Changes to a minibinder against a DMP19 domain protein

The target was a DNA mimic protein DMP19 C-terminal domain-containing protein from Bacillota: MDRLAYEEWEQLWNQLFDKYEEKGYLSFSSDERIWFNVRGLIEAIENGGLISFYYNYGADYLDDTLEDLKKIDAIEVVHLLQKLNELFPNGNPPKDIDERNELIDSWDGQYNDLFEELDKKFYNEQQETLEIKLDKVVKRLLN

The starting binder had 65 residues in a three-helix fold: RDRRILLAALFYGAFLLFNPHSSEEDKEKAREKLADIAEELGASLEEIIEIARKFYERFYRWFRR

Here is the predicted structure of the unmutated complex.
Amino acid sequence: MDRLAYEEWEQLWNQLFDKYEEKGYLSFSSDERIWFNVRGLIEAIENGGLISFYYNYGADYLDDTLEDLKKIDAIEVVHLLQKLNELFPNGNPPKDIDERNELIDSWDGQYNDLFEELDKKFYNEQQETLEIKLDKVVKRLLN
Amino acid sequence: RDRRILLAALFYGAFLLFNPHSSEEDKEKAREKLADIAEELGASLEEIIEIARKFYERFYRWFRR
């Protein structure tokens, strides 16, 4: 059962990725964009915590990702990201990834306790619910 | 360096190194970042690159399962 649903999910995801490669990010429907951005956030978090989203491709799609999280009623995840945004000048992470990573590297561990606190909240309180909310979006795309 | 930032850097370095659209400049940057990680962990660059390759494959593996 799970593997059959995963196979349908996998085919649609491959089509989404092909669409991104061929036609670009702006070609996405609302639900396609939500899936792309929110899944990307979850994968980044699983590979280095919330800060990994910022150390990777967060800024190019950060504003859109915050909007997409709100659309699926993932407000507490928005709050976690906003707390990290506050660490950047004027609460605005640079859109250039090299500039953003220089800032993160310059923090030299001073926010590690905050990172741990926010990551625990995500894993313990939010991830399961977020996955369920995202699944509803994916199910709409399958139809 | 903090474990989270090390993992984030590994994830970024893996993407830069193995993404087919990465420029040669990006690949060079990736090798430098992975070499720094190798030094911190007391591992060879070859070992870290192999870990990075598996990391990249797992991220895109969501479409291959």

Helix 1 of the binder supplied most of the starting interface. Its R4 formed a salt bridge with target D119, while I5, L7, A8, A9, F11, Y12 and F15 covered a surface built from target N47, G48, I51, S52, Y55, N56, Y57 and I97. K29 on binder helix 2 paired with target D98, and W62 on helix 3 rested against target W9 and E43. Every structure and every verdict on binding here was computed rather than measured. Each mutant was made from, and compared with, the best design up to that point, called the parent.

The first mutant combined A9K and F59Y. Binder A9 had rested against target Y55, and F59, on helix 3, had grazed target E43. In silico, the pair raised affinity, and the mutant became the parent. K9 stayed against Y55 and Y59 grazed target N47. Binder K33 gained a hydrogen bond to target Y55 and a salt bridge to D105, and binder R64 bonded to the backbone of target F36. Positive charge probably suited the area around D105, although neither change was tested alone.

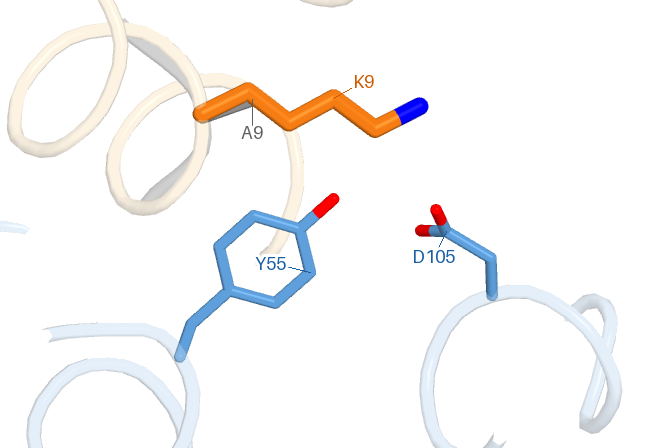
A9K beside target Y55 and D105, with the old side chain gray, the new one orange and target residues blue. These views use one predicted model apiece and draw its polar contacts as dashes; a bond that most other predictions lack is treated as absent in the text.

W62F changed a helix 3 tryptophan that now lay against target W13, R39 and E43. The change rendered the binder more potent in prediction and was carried forward. F62 touched the same three residues, so the smaller ring may simply have fitted among them more easily.

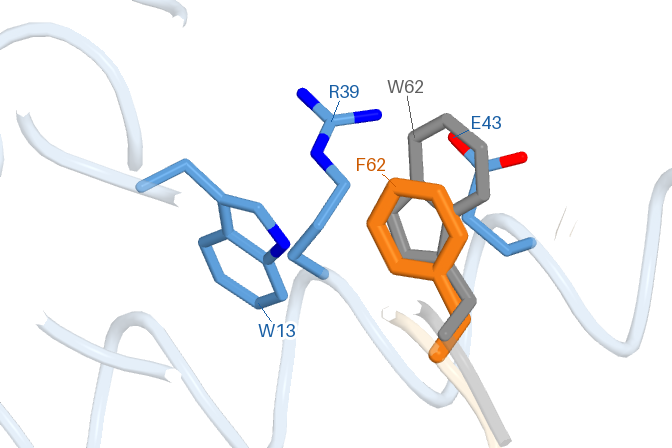
W62F with target W13, R39 and E43.

R4H came with F55T. Binder R4 had lain against target G48, F115 and E116, bonded to the N112 backbone and formed salt bridges with E116 and D119. F55, on helix 3, had covered target N47. The changes seemed to do nothing to predicted binding, and the parent stayed. H4 retained F115 and E116 and hydrogen-bonded to D119, while T55 only brushed N47. New contacts, including a salt bridge from binder K9 to target D105, may have offset the loss of arginine.

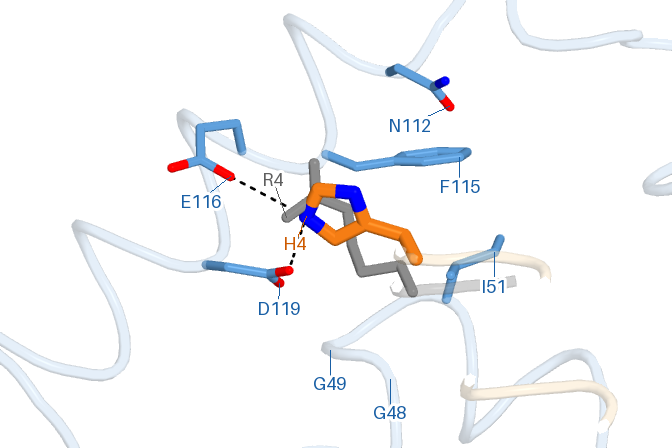
R4H with target G48, N112, F115, E116 and D119.

D26S altered a helix 2 residue with no lasting target contact. What it produced was much weaker predicted binding, and it was dropped. S26 did not engage the target either, and the one new contact, binder Y59 against target N47, did not explain the loss.

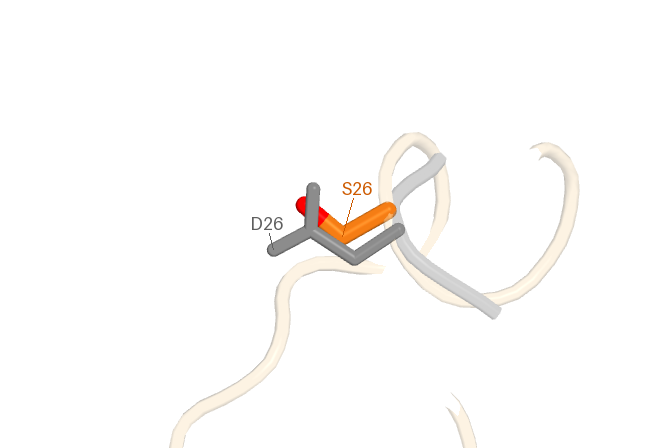
D26S, with no target residue near enough to draw.

A8Q and Y12W changed the middle of helix 1. A8 had sat against target S52 and Y55, Y12 against target Y55 and I97, and both had bonded through their backbones to target N56. In silico, affinity fell sharply, and the parent was retained. The mutant could not be placed reliably on the target. Either larger side chain may have kept the helix from coming close enough to N56.

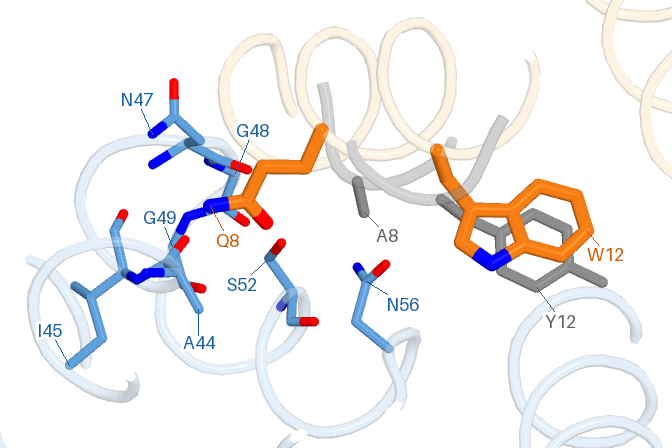
Y12W and A8Q laid onto the parent's pose, near target N47, G48, S52 and N56.

L7A and K9H replaced helix 1 residues touching target G48 and Y55, respectively. They rendered the binder far less potent in prediction and were not kept. No dependable binding arrangement emerged. Losing the leucine's nonpolar surface, the lysine's charge or both could have been responsible.

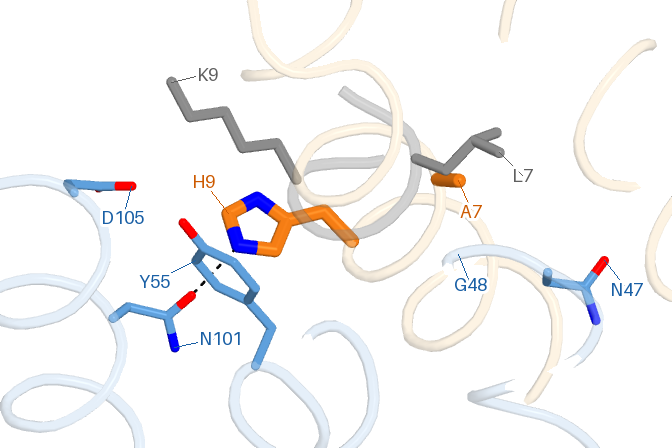
K9H and L7A with target N47, G48, Y55 and D105.

F11D was paired with F55M. Binder F11 had touched target A44 and N56, and F55 target N47. The pair seemed to hurt predicted binding badly and was discarded. D11 hydrogen-bonded to target N47, S52 and N56, but M55 scarcely reached N47. Binder R4 and L7 both left target G48, and R4 lost its salt bridge to E116. The new bonds may not have repaid the cost of stripping water from a carboxylate.

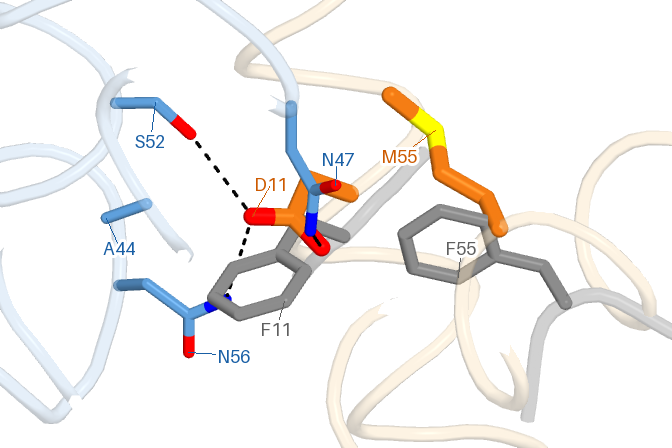
F11D and F55M with target A44, N47, S52 and N56.

F11H and Y12L replaced neighboring rings on helix 1, the first against target A44 and N56, the second against target Y55 and I97. What they produced was essentially unaltered predicted binding, so the parent stood. H11 touched N56. L12 preserved the tyrosine's contacts, including the backbone bond to N56, and added target Y57. This suggested that position 12 could work without an aromatic ring.

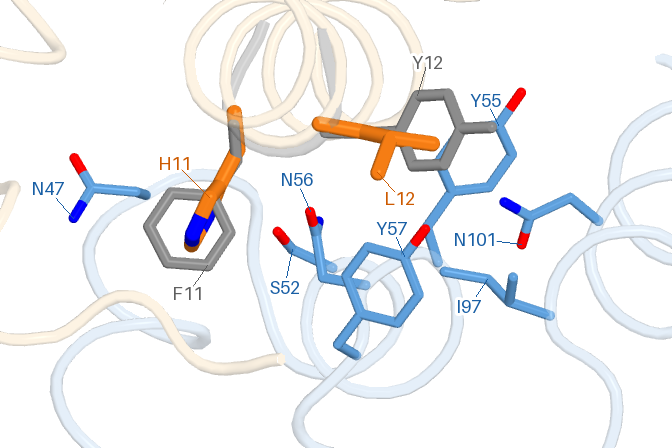
Y12L and F11H with target Y55, N56, Y57 and I97.

R4K and A8L changed the arginine paired with target E116 and D119 and the alanine against target S52 and Y55. In silico, they lowered affinity greatly, and neither was kept. The binder's position on the target was left uncertain. Both mutants that enlarged A8 had ended this way, which pointed to a lack of room there, although each carried a second change.

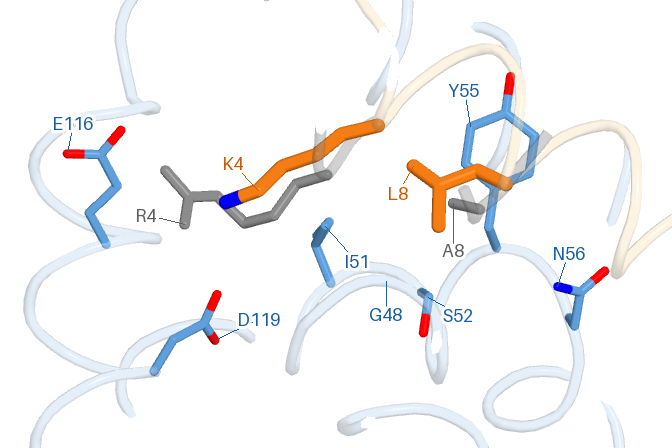
R4K and A8L with target S52, Y55, N56, E116 and D119.

R1M came with F11T. R1, at the binder's N terminus, had no stable target contact, while F11 lay against target A44 and N56. The pair rendered the binder more potent in prediction, and this mutant became the parent. M1 remained free and T11 kept N56. Binder F63 picked up target A44, while R4 lost its salt bridge to target D119. A small, neutral polar residue may have suited the asparagine-rich surface, but its effect could not be separated from that of R1M.

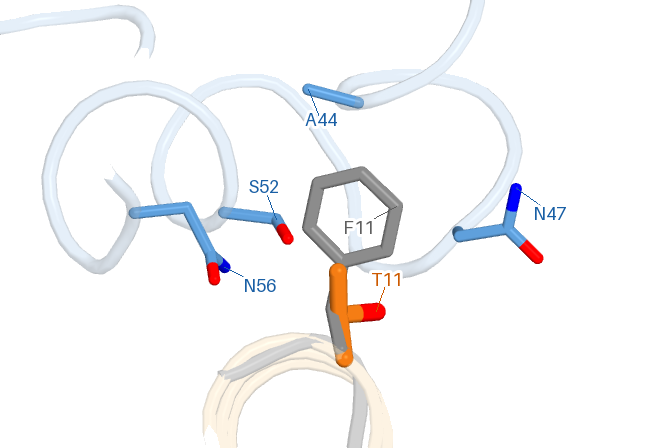
F11T with target A44, N47, S52 and N56.

R4Y was combined with F15I. In the new parent, R4 touched target G48 and F115, bonded to the N112 backbone and paired with E116. F15, further along helix 1, had no consistent contact. Together the changes seemed to do nothing to predicted binding, and they were not adopted. Y4 lay against target I51, N112, F115 and E116 and hydrogen-bonded to D119 and the E116 backbone, while I15 reached target Y57. These gains may have balanced the lost salt bridge.

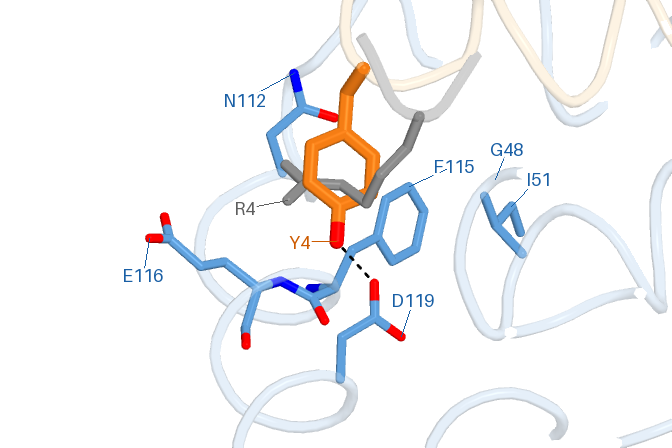
R4Y with target I51, N112, F115, E116 and D119.

Y60V shortened a helix 3 residue that rested on target F17. What it produced was weaker predicted binding, so Y60 stayed. V60 hardly reached F17, and binder R61 lost its packing against target W13. Valine was probably too short to support this end of the helix.

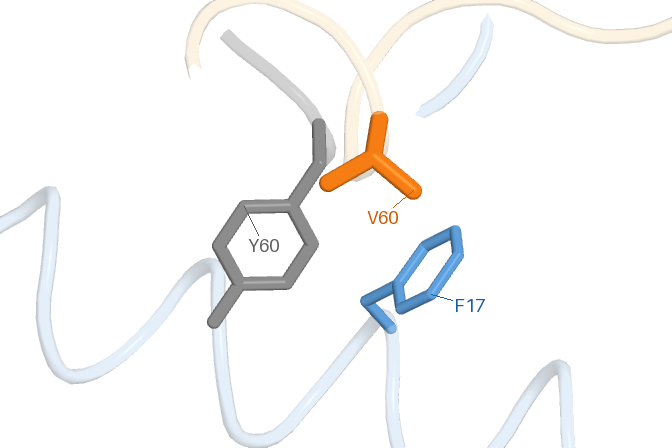
Y60V with target F17.

R4Y was then made alone, again replacing the arginine that engaged target G48, N112, F115 and E116. In silico, affinity dropped steeply, and the parent remained. Y4 touched only E116. Binder A8 lost its backbone bond to target N56, although binder D2 and T11 gained hydrogen bonds. Tyrosine was therefore a poor substitute by itself, and F15I had apparently compensated for it earlier.

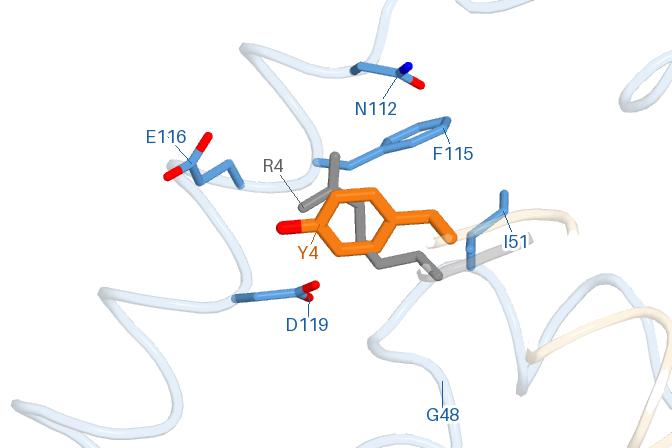
R4Y with target G48, N112, F115, E116 and D119.

Another mutant joined R4Y, at the salt bridge to target E116, with R64Y, at a tail residue lying against target Y20. These rendered the binder much less potent in prediction and were dropped. Y64 touched target F17 as well as Y20, but Y4 only skimmed target G48, I51 and D119, and binder L7 left target N47. Extra contact at the tail apparently could not make up for a loosened helix 1.

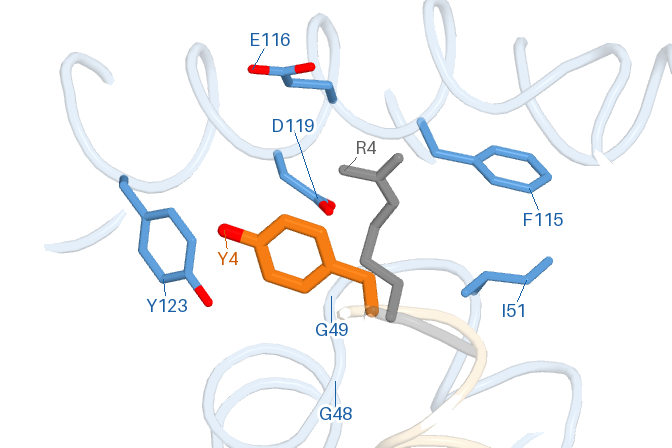
R4Y with target G48, I51, F115, E116, D119 and Y123.

R4Y was also paired with L7R, changing both the partner of target E116 and the leucine covering target N47 and G48. The pair seemed to hurt predicted binding, and the parent was kept. R7 held both of the leucine's contacts and added a hydrogen bond to N47. Y4 lay against target N112, F115 and E116 and bonded to D119 and the E116 backbone. The loss was smaller than with R4Y alone, perhaps because R7 helped seat the helix.

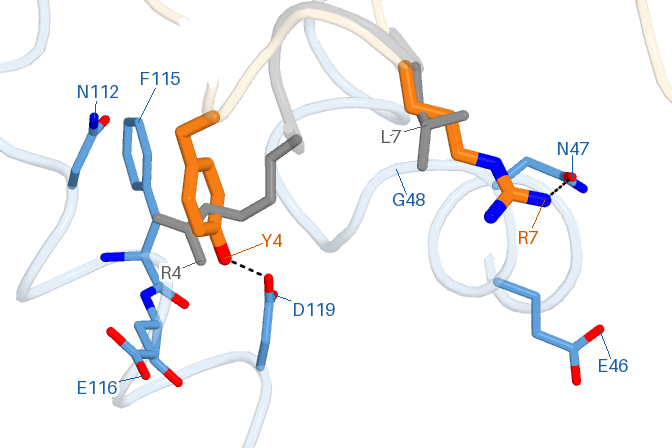
R4Y and L7R with target N47, G48, N112, F115, E116 and D119.

T11H and Y59G replaced a threonine against target N56 and a helix 3 tyrosine that grazed target E43 and N47. What they produced was far weaker predicted binding, and neither was retained. H11 shifted to N47, G59 made no lasting contact, and binder L16 and H21 lost their contacts with target Y57 and E21, respectively. Since H11 had been tolerated alongside Y12L, destabilization of helix 3 by glycine was a plausible but unproven cause.

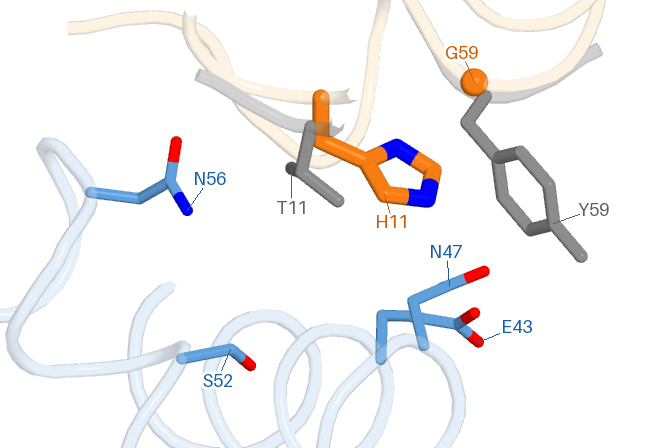
T11H and Y59G with target E43, N47, S52 and N56.

The best design overall carried R1M, A9K, F11T, F59Y and W62F: MDRRILLAKLTYGAFLLFNPHSSEEDKEKAREKLADIAEELGASLEEIIEIARKFYERYYRFFRR

It was predicted to bind far better than the starting binder, and its interface was modelled with confidence.

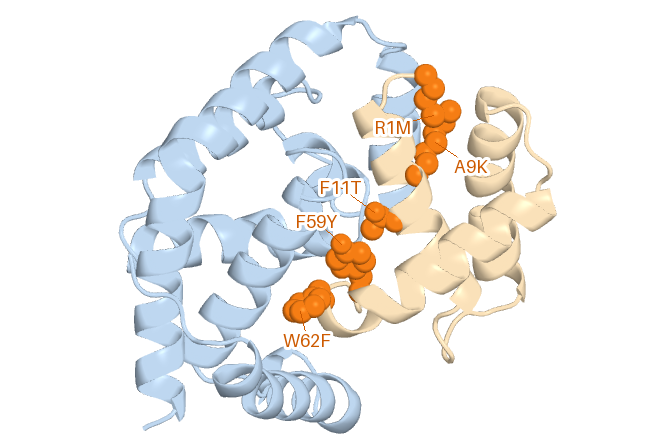
The final complex, with the target pale blue, the binder pale orange and side chains that differ from the start as orange spheres.

Against this target, the predictions favored a helix 1 lying close to target Y55 and N56, held by backbone hydrogen bonds from binder positions 8 and 12. That appeared to call for alanine at 8, tyrosine or leucine at 12 and an uncharged residue such as threonine at 11, though these readings came from paired changes. They also favored positive side chains facing the target's acids, with binder R4 at E116, K9 and K33 at D105, and K29 at D98. On helix 3 they preferred tyrosine to valine at 60, against target F17, and phenylalanine to tryptophan at 62, against target W13, R39 and E43. They disfavored serine at binder position 26 and an uncompensated tyrosine at 4. Less directly, they argued against bulk at 8, aspartate at 11, glycine at 59 and giving up L7 and K9 together.